Biochemist: The target is a bacterial RNA polymerase sigma factor of the sigma-70 family.

Target sequence: MESPLKTKSIRTFGGHFALSWLEEVMALPLRKQSNLDYEQARHIVEECYDSILAYCTRHAPAGYEAADLAQETFLRFVRTRSYQDRGRPIAYLMTIARNVCIDAGRKNRLQTVPLDFEPADPEDEFCADVRKALESLPDEPRELLEMRYGFGLQVNEIARMFDESRYATRRKIKKALELLHEELKG

Starting minibinder: MKSKYEKKFQKALKRAEEKVKDNPEFLPIYKKIVRPFKSPKNPSPDTLDYGIYILNLLYEISELLEEK

Backbone model:
Amino acid sequence: MESPLKTKSIRTFGGHFALSWLEEVMALPLRKQSNLDYEQARHIVEECYDSILAYCTRHAPAGYEAADLAQETFLRFVRTRSYQDRGRPIAYLMTIARNVCIDAGRKNRLQTVPLDFEPADPEDEFCADVRKALESLPDEPRELLEMRYGFGLQVNEIARMFDESRYATRRKIKKALELLHEELKG
Amino acid sequence: MKSKYEKKFQKALKRAEEKVKDNPEFLPIYKKIVRPFKSPKNPSPDTLDYGIYILNLLYEISELLEEK
């Protein structure tokens, strides 16, 4: 299988590039069967692309482009036959995106040198003190808050993602809020 | 025309406003969140989504503090 890095470069402008990419993927003769038709997949991609890209932007390991990880997320999504439309594609897609970023980070373990920082975008200064407090949290509490309050996943969806009970998940989210509050006092 | 992102942001803002605006600890953060709407430019969808996230966090922390 050829490396994705050797294929045609992909221009990304939010959902527009996702739609062009989706047409190519859905047309591939290698696909056997999906429980999604093209119009269902297109609607879900249009609805969720910005959220998945935002997650990948924050979670991409060094050496990975967020747009490539977002594309991989949707590629895995359209290949699955396990999605049942109970009205919550974002929760299913976030589970995939999380796994994609974890997989990418596992491959990147052989490179331990972090990339240098670029200067912050002016919009990145928006609420910089809260952003810094969130970045200071351990990975799991920070991700729990992000899933619950940033991406709007329900507690039961997060519990399934982390393979824990709803009770344990609620307790961890409460603790994560307490940790964030302590950091904001700083 | 208001986008769906702007509508979601205003809903989150109204929900959080009573708890966050009156809390001296969070008032400076609240002011920074609402400042983009006083600019001639509309905030980007990414800025609005992050603002919603922050408002939700502050609301929930305020709820925890009231329980204690």

Structural biologist: All structures here are predicted, and the binding outcomes are computed from them rather than measured.

Biochemist: In the first trial, do the binder mutations T47->Y and Y53->W give a stronger or weaker predicted binder?

Structural biologist: Much weaker, so the starting design remains the current lead. Y47 still touches target F126 but loses threonine's hydrogen bond to E123. W53 keeps tyrosine's neighbors and reaches target R58, while its backbone partner shifts from E146 to L145. Either the lost bond or the larger ring could be responsible.

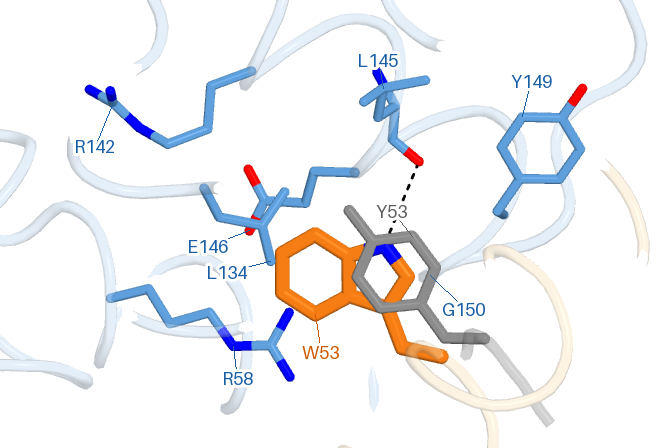
Y53->W near target R58, L145, E146 and Y149, with the old side chain gray, the new one orange and target residues blue. The close-ups each come from a single predicted structure, whose polar contacts are dashed; the text counts only contacts that most of the models share.

Biochemist: Does D49->M, in the binder's third helix, loosen its modelled hold?

Structural biologist: No, the predicted hold becomes firmer, and this becomes the current lead. Aspartate has no steady contact, whereas methionine lies against target D50. Replacing a negative charge near that carboxylate with a flexible, nonpolar chain probably helps.

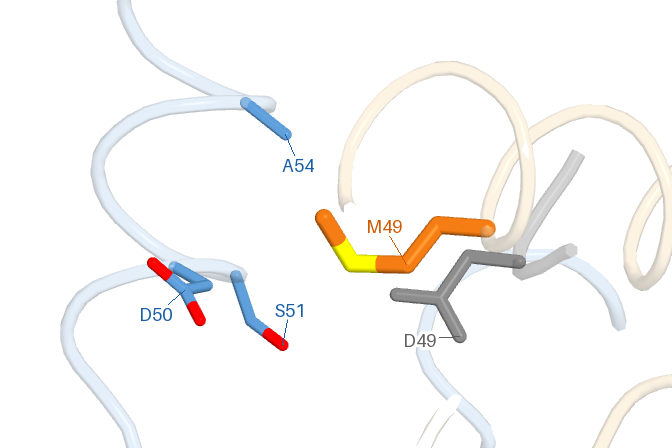
D49->M beside target D50, S51 and A54.

Biochemist: Does E25->F, in the second helix, weaken or strengthen the predicted association?

Structural biologist: Neither, so it is left out. Phenylalanine gives up the hydrogen bond to target H181 but spreads across H181, L184 and K185, while binder F26 loses touch with H181. The gains and losses may cancel.

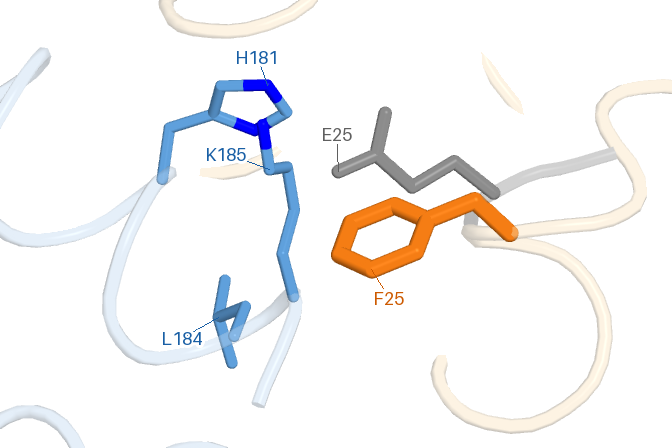
E25->F beside target H181, L184 and K185.

Biochemist: Would a variant with L57->A and E60->K be expected to bind less well than the current lead?

Structural biologist: Yes, less well, and both are dropped. L57 nestles among target L134, L145, Y149 and L180, but alanine reaches only Y149. K60 keeps glutamate's contacts with target Y149 and L177. An underfilled hydrophobic pocket is the likelier cause, though the charge reversal could contribute.

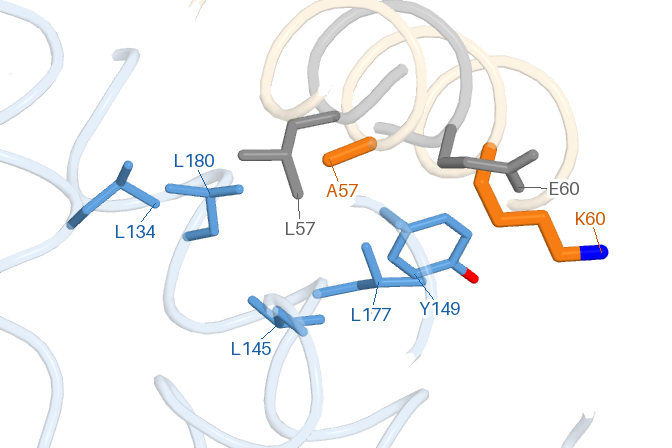
L57->A and E60->K among target L134, L145, Y149, L177 and L180.

Biochemist: Should I52->T go into affinity maturation?

Structural biologist: It is optional, since predicted binding seems unaffected, and the current lead keeps isoleucine. Although position 52 sits in the third helix, neither side chain makes steady contact with the target.

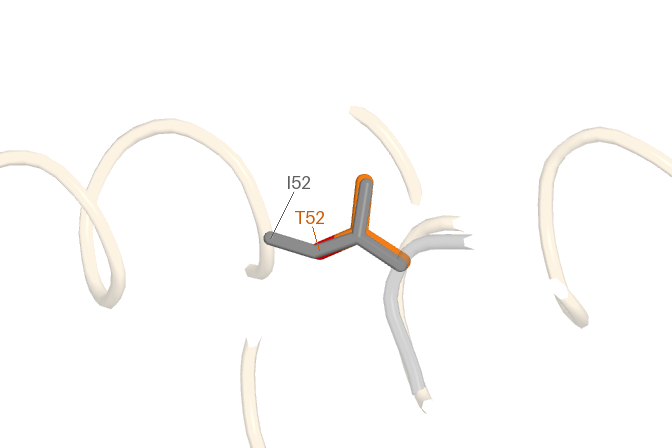
I52->T, with no target residue close enough to draw.

Biochemist: With P36->D and D46->M, is the predicted binder stronger or weaker?

Structural biologist: Stronger, and both join the current lead. P36 has no steady contact in the preceding design, while aspartate touches target F126 and hydrogen-bonds to the backbone of C127. D46 only grazes target D50 and A54, whereas methionine settles against L53 and A54. Both look useful, but their contributions cannot be separated.

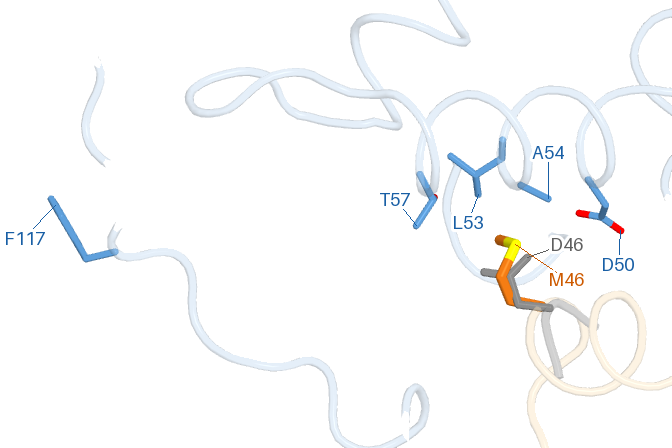
D46->M near target D50, L53, A54 and T57.

Biochemist: Do P45->I and I54->A reduce the computed grip?

Structural biologist: No, it is predicted to tighten, and both are carried forward. Isoleucine reaches target D50, which proline does not steadily touch. Binder A54 retains the contacts with target C127 and V130 despite its smaller size. Binder I29 also gains target L184, and binder F37 and P43 meet the F126–C127 loop. Less bulk may allow closer seating, though I45 could equally explain the gain.

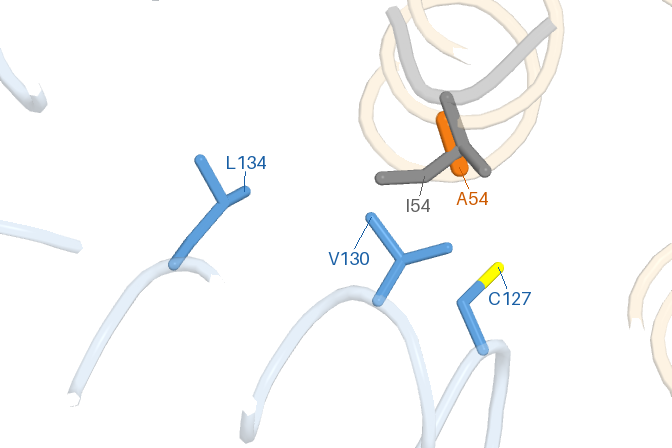
I54->A facing target C127, V130 and L134.

Biochemist: Do E25->L and M46->E strengthen or weaken the modelled association?

Structural biologist: They do neither, and the current lead stands. Leucine trades target H181 for L184 and K185. Glutamate leaves target D50 and L53, touches A54 and T57, and forms a salt bridge with R58. Meanwhile, binder K32 loses its salt bridge to target D129, so the exchanges may balance.

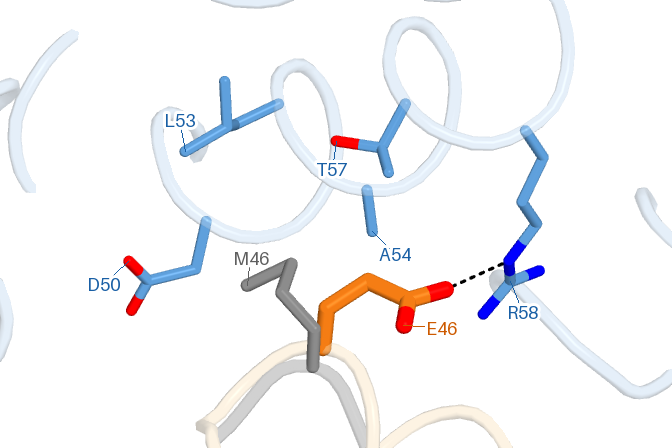
M46->E near target D50, L53, A54, T57 and R58.

Biochemist: Would M1->S with F37->Y be predicted to bind less well?

Structural biologist: No, about as well, and neither is kept. The terminal methionine only brushes target D50, so serine has little to lose. Y37 retains target F126 but not C127, and binder F9 reaches F126 as P43 leaves it. Packing around this loop seems adaptable.

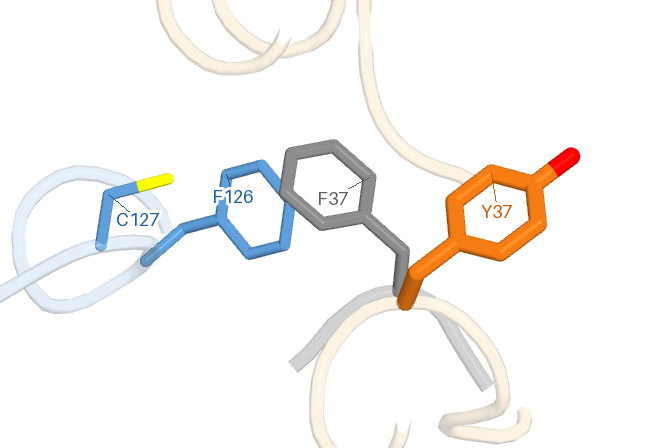
F37->Y beside target F126 and C127.

Biochemist: Should N56->P and E60->I go forward?

Structural biologist: No, they seem to undermine predicted binding severely. In the current lead, N56 hydrogen-bonds to the backbone of target Y149, and E60 rests against Y149 and L177. The variant has no reliably placed complex, so its contacts are unknown. A mid-helix proline plausibly distorts the third helix, but isoleucine cannot be cleared.

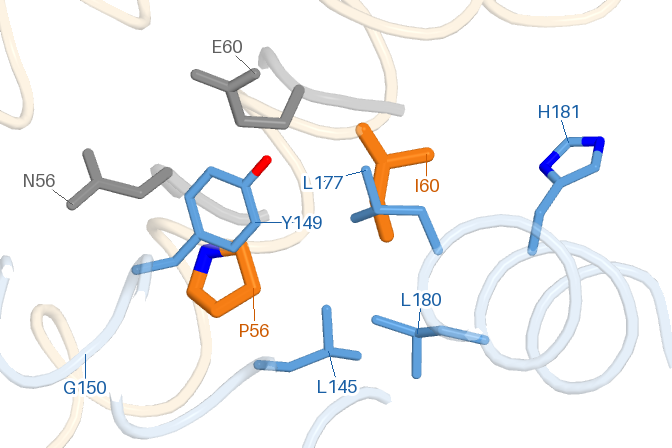
N56->P and E60->I with target Y149, G150 and L177.

Biochemist: Would you call L57->W stronger or weaker in the predictions?

Structural biologist: Far weaker, so leucine stays. Tryptophan loses target L134, L145 and Y149, touching L180 and L184 instead. Farther away, binder Y5 loses its hydrogen bond to target D50. The ring is probably too large for the pocket and shifts the binder.

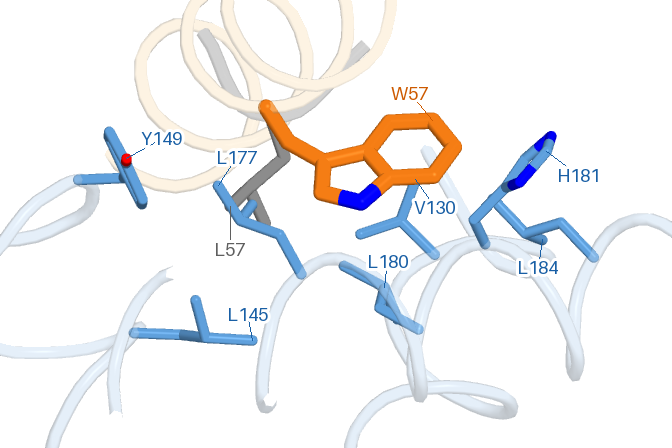
L57->W among target L145, Y149, L180 and L184.

Biochemist: Does L57->F reduce the predicted hold?

Structural biologist: Yes, sharply, and it is discarded. Phenylalanine touches the same target residues as leucine, so its own contacts do not explain the drop. However, binder Y53 loses target L145, and binder Y50 loses R58. The rigid ring may displace its neighbors.

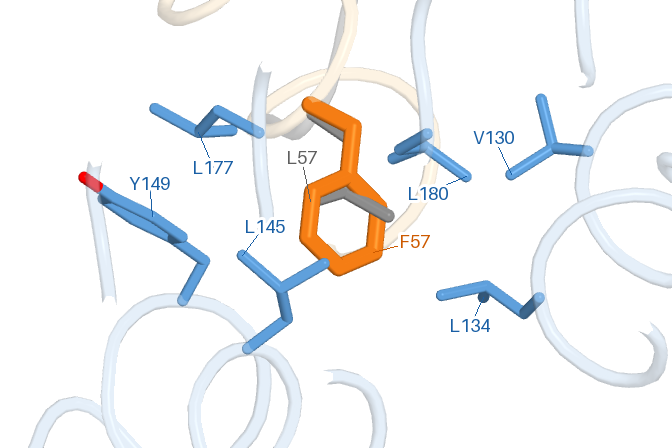
L57->F among target L134, L145, Y149 and L180.

Biochemist: Do I45->V and A54->W weaken or strengthen the computed association?

Structural biologist: They weaken it in the predictions, so neither is adopted. Valine preserves the contact with target D50. Tryptophan leaves target C127, keeps V130 and reaches F126, L134, L180 and L184, but binder Y5, F37 and P43 lose contacts. Crowding at position 54 seems likely, although it is not tested alone.

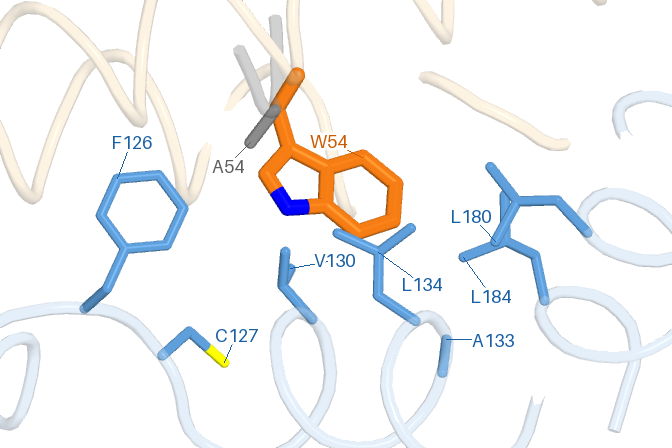
A54->W among target F126, C127, V130, L134, L180 and L184.

Biochemist: Is E25->F with E60->A expected to bind less well than the current lead?

Structural biologist: No, about as well, and the lead is unchanged. F25 exchanges target H181 for L184 and K185, while A60 still touches target Y149 and L177. Glutamate's charge at 60 looks dispensable, which strengthens the suspicion that L57->A drives the earlier loss with E60->K.

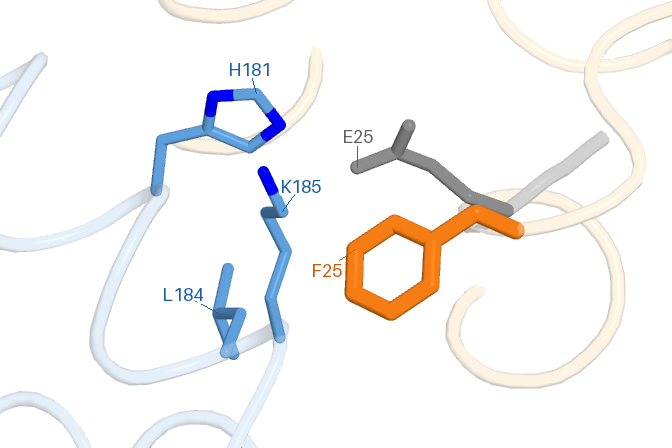
E25->F near target H181, L184 and K185.

Biochemist: Do F37->I and L65->M belong in affinity maturation?

Structural biologist: They are optional, with predicted binding essentially unchanged, and are not taken up. I37 keeps target F126 but loses C127, while binder F9 and I33 also reach F126, perhaps compensating. M65, near the end of the third helix, covers target H181 as leucine does.

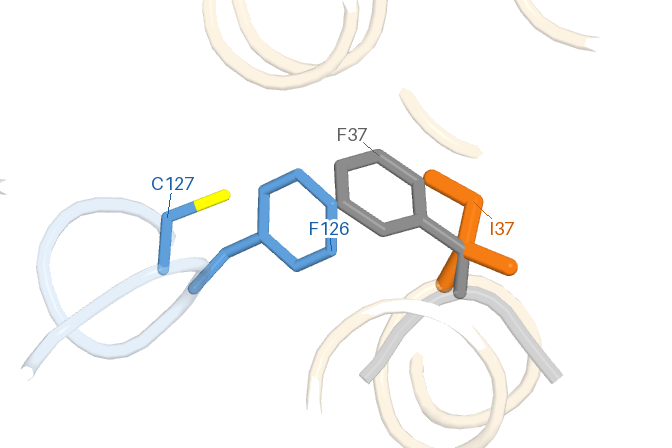
F37->I beside target F126 and C127.

Biochemist: Do T47->S and L57->M make the predicted binder stronger or weaker?

Structural biologist: Neither; it is comparable, and the current lead stays. Serine's hydroxyl preserves the hydrogen bond to target E123, and it still touches F126. Methionine keeps all of leucine's pocket contacts. Being similar in size and flexible, it probably fits where aromatic rings struggle.

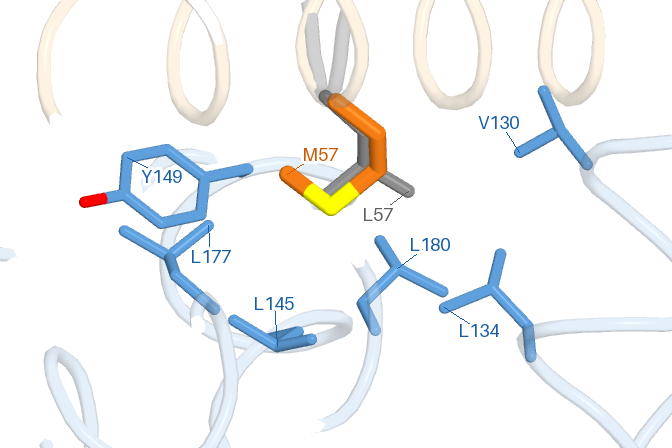
L57->M among target L134, L145, Y149 and L180.

Biochemist: Which design is best overall?

Structural biologist: The one carrying P36->D, P45->I, D46->M, D49->M and I54->A. It is predicted to bind far better than the start, with a confidently modelled interface.

Its sequence is: MKSKYEKKFQKALKRAEEKVKDNPEFLPIYKKIVRDFKSPKNPSIMTLMYGIYALNLLYEISELLEEK

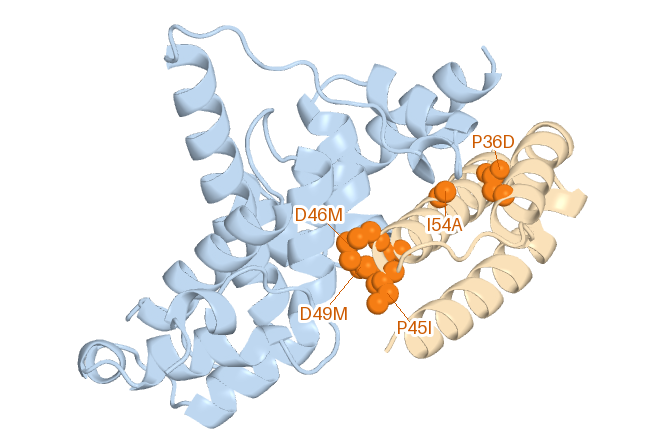
The final complex, with the target pale blue, the binder pale orange and the mutated side chains as orange spheres.

Biochemist: What does this target want from a binder?

Structural biologist: The predictions favor a closely fitted third helix. Binder position 57 needs a medium aliphatic side chain, leucine or methionine, among target L134, L145, Y149 and L180. Beside it, the best design keeps Y53 and N56, which hydrogen-bond to the target backbone at E146 and Y149. A small hydroxyl side chain at 47 suits target E123, and alanine at 54 suffices against C127 and V130.

Near target D50, the predictions favor methionine over aspartate at binder position 49. I45, M46 and D36 also belong to improved designs, though each arrives paired with another mutation. Binder positions 25, 37, 52 and 65 tolerate the substitutions tried. The clearest thing to avoid is an aromatic ring at 57. Paired mutations also caution against alanine there, proline at 56, tyrosine at 47 and tryptophan at 53 or 54.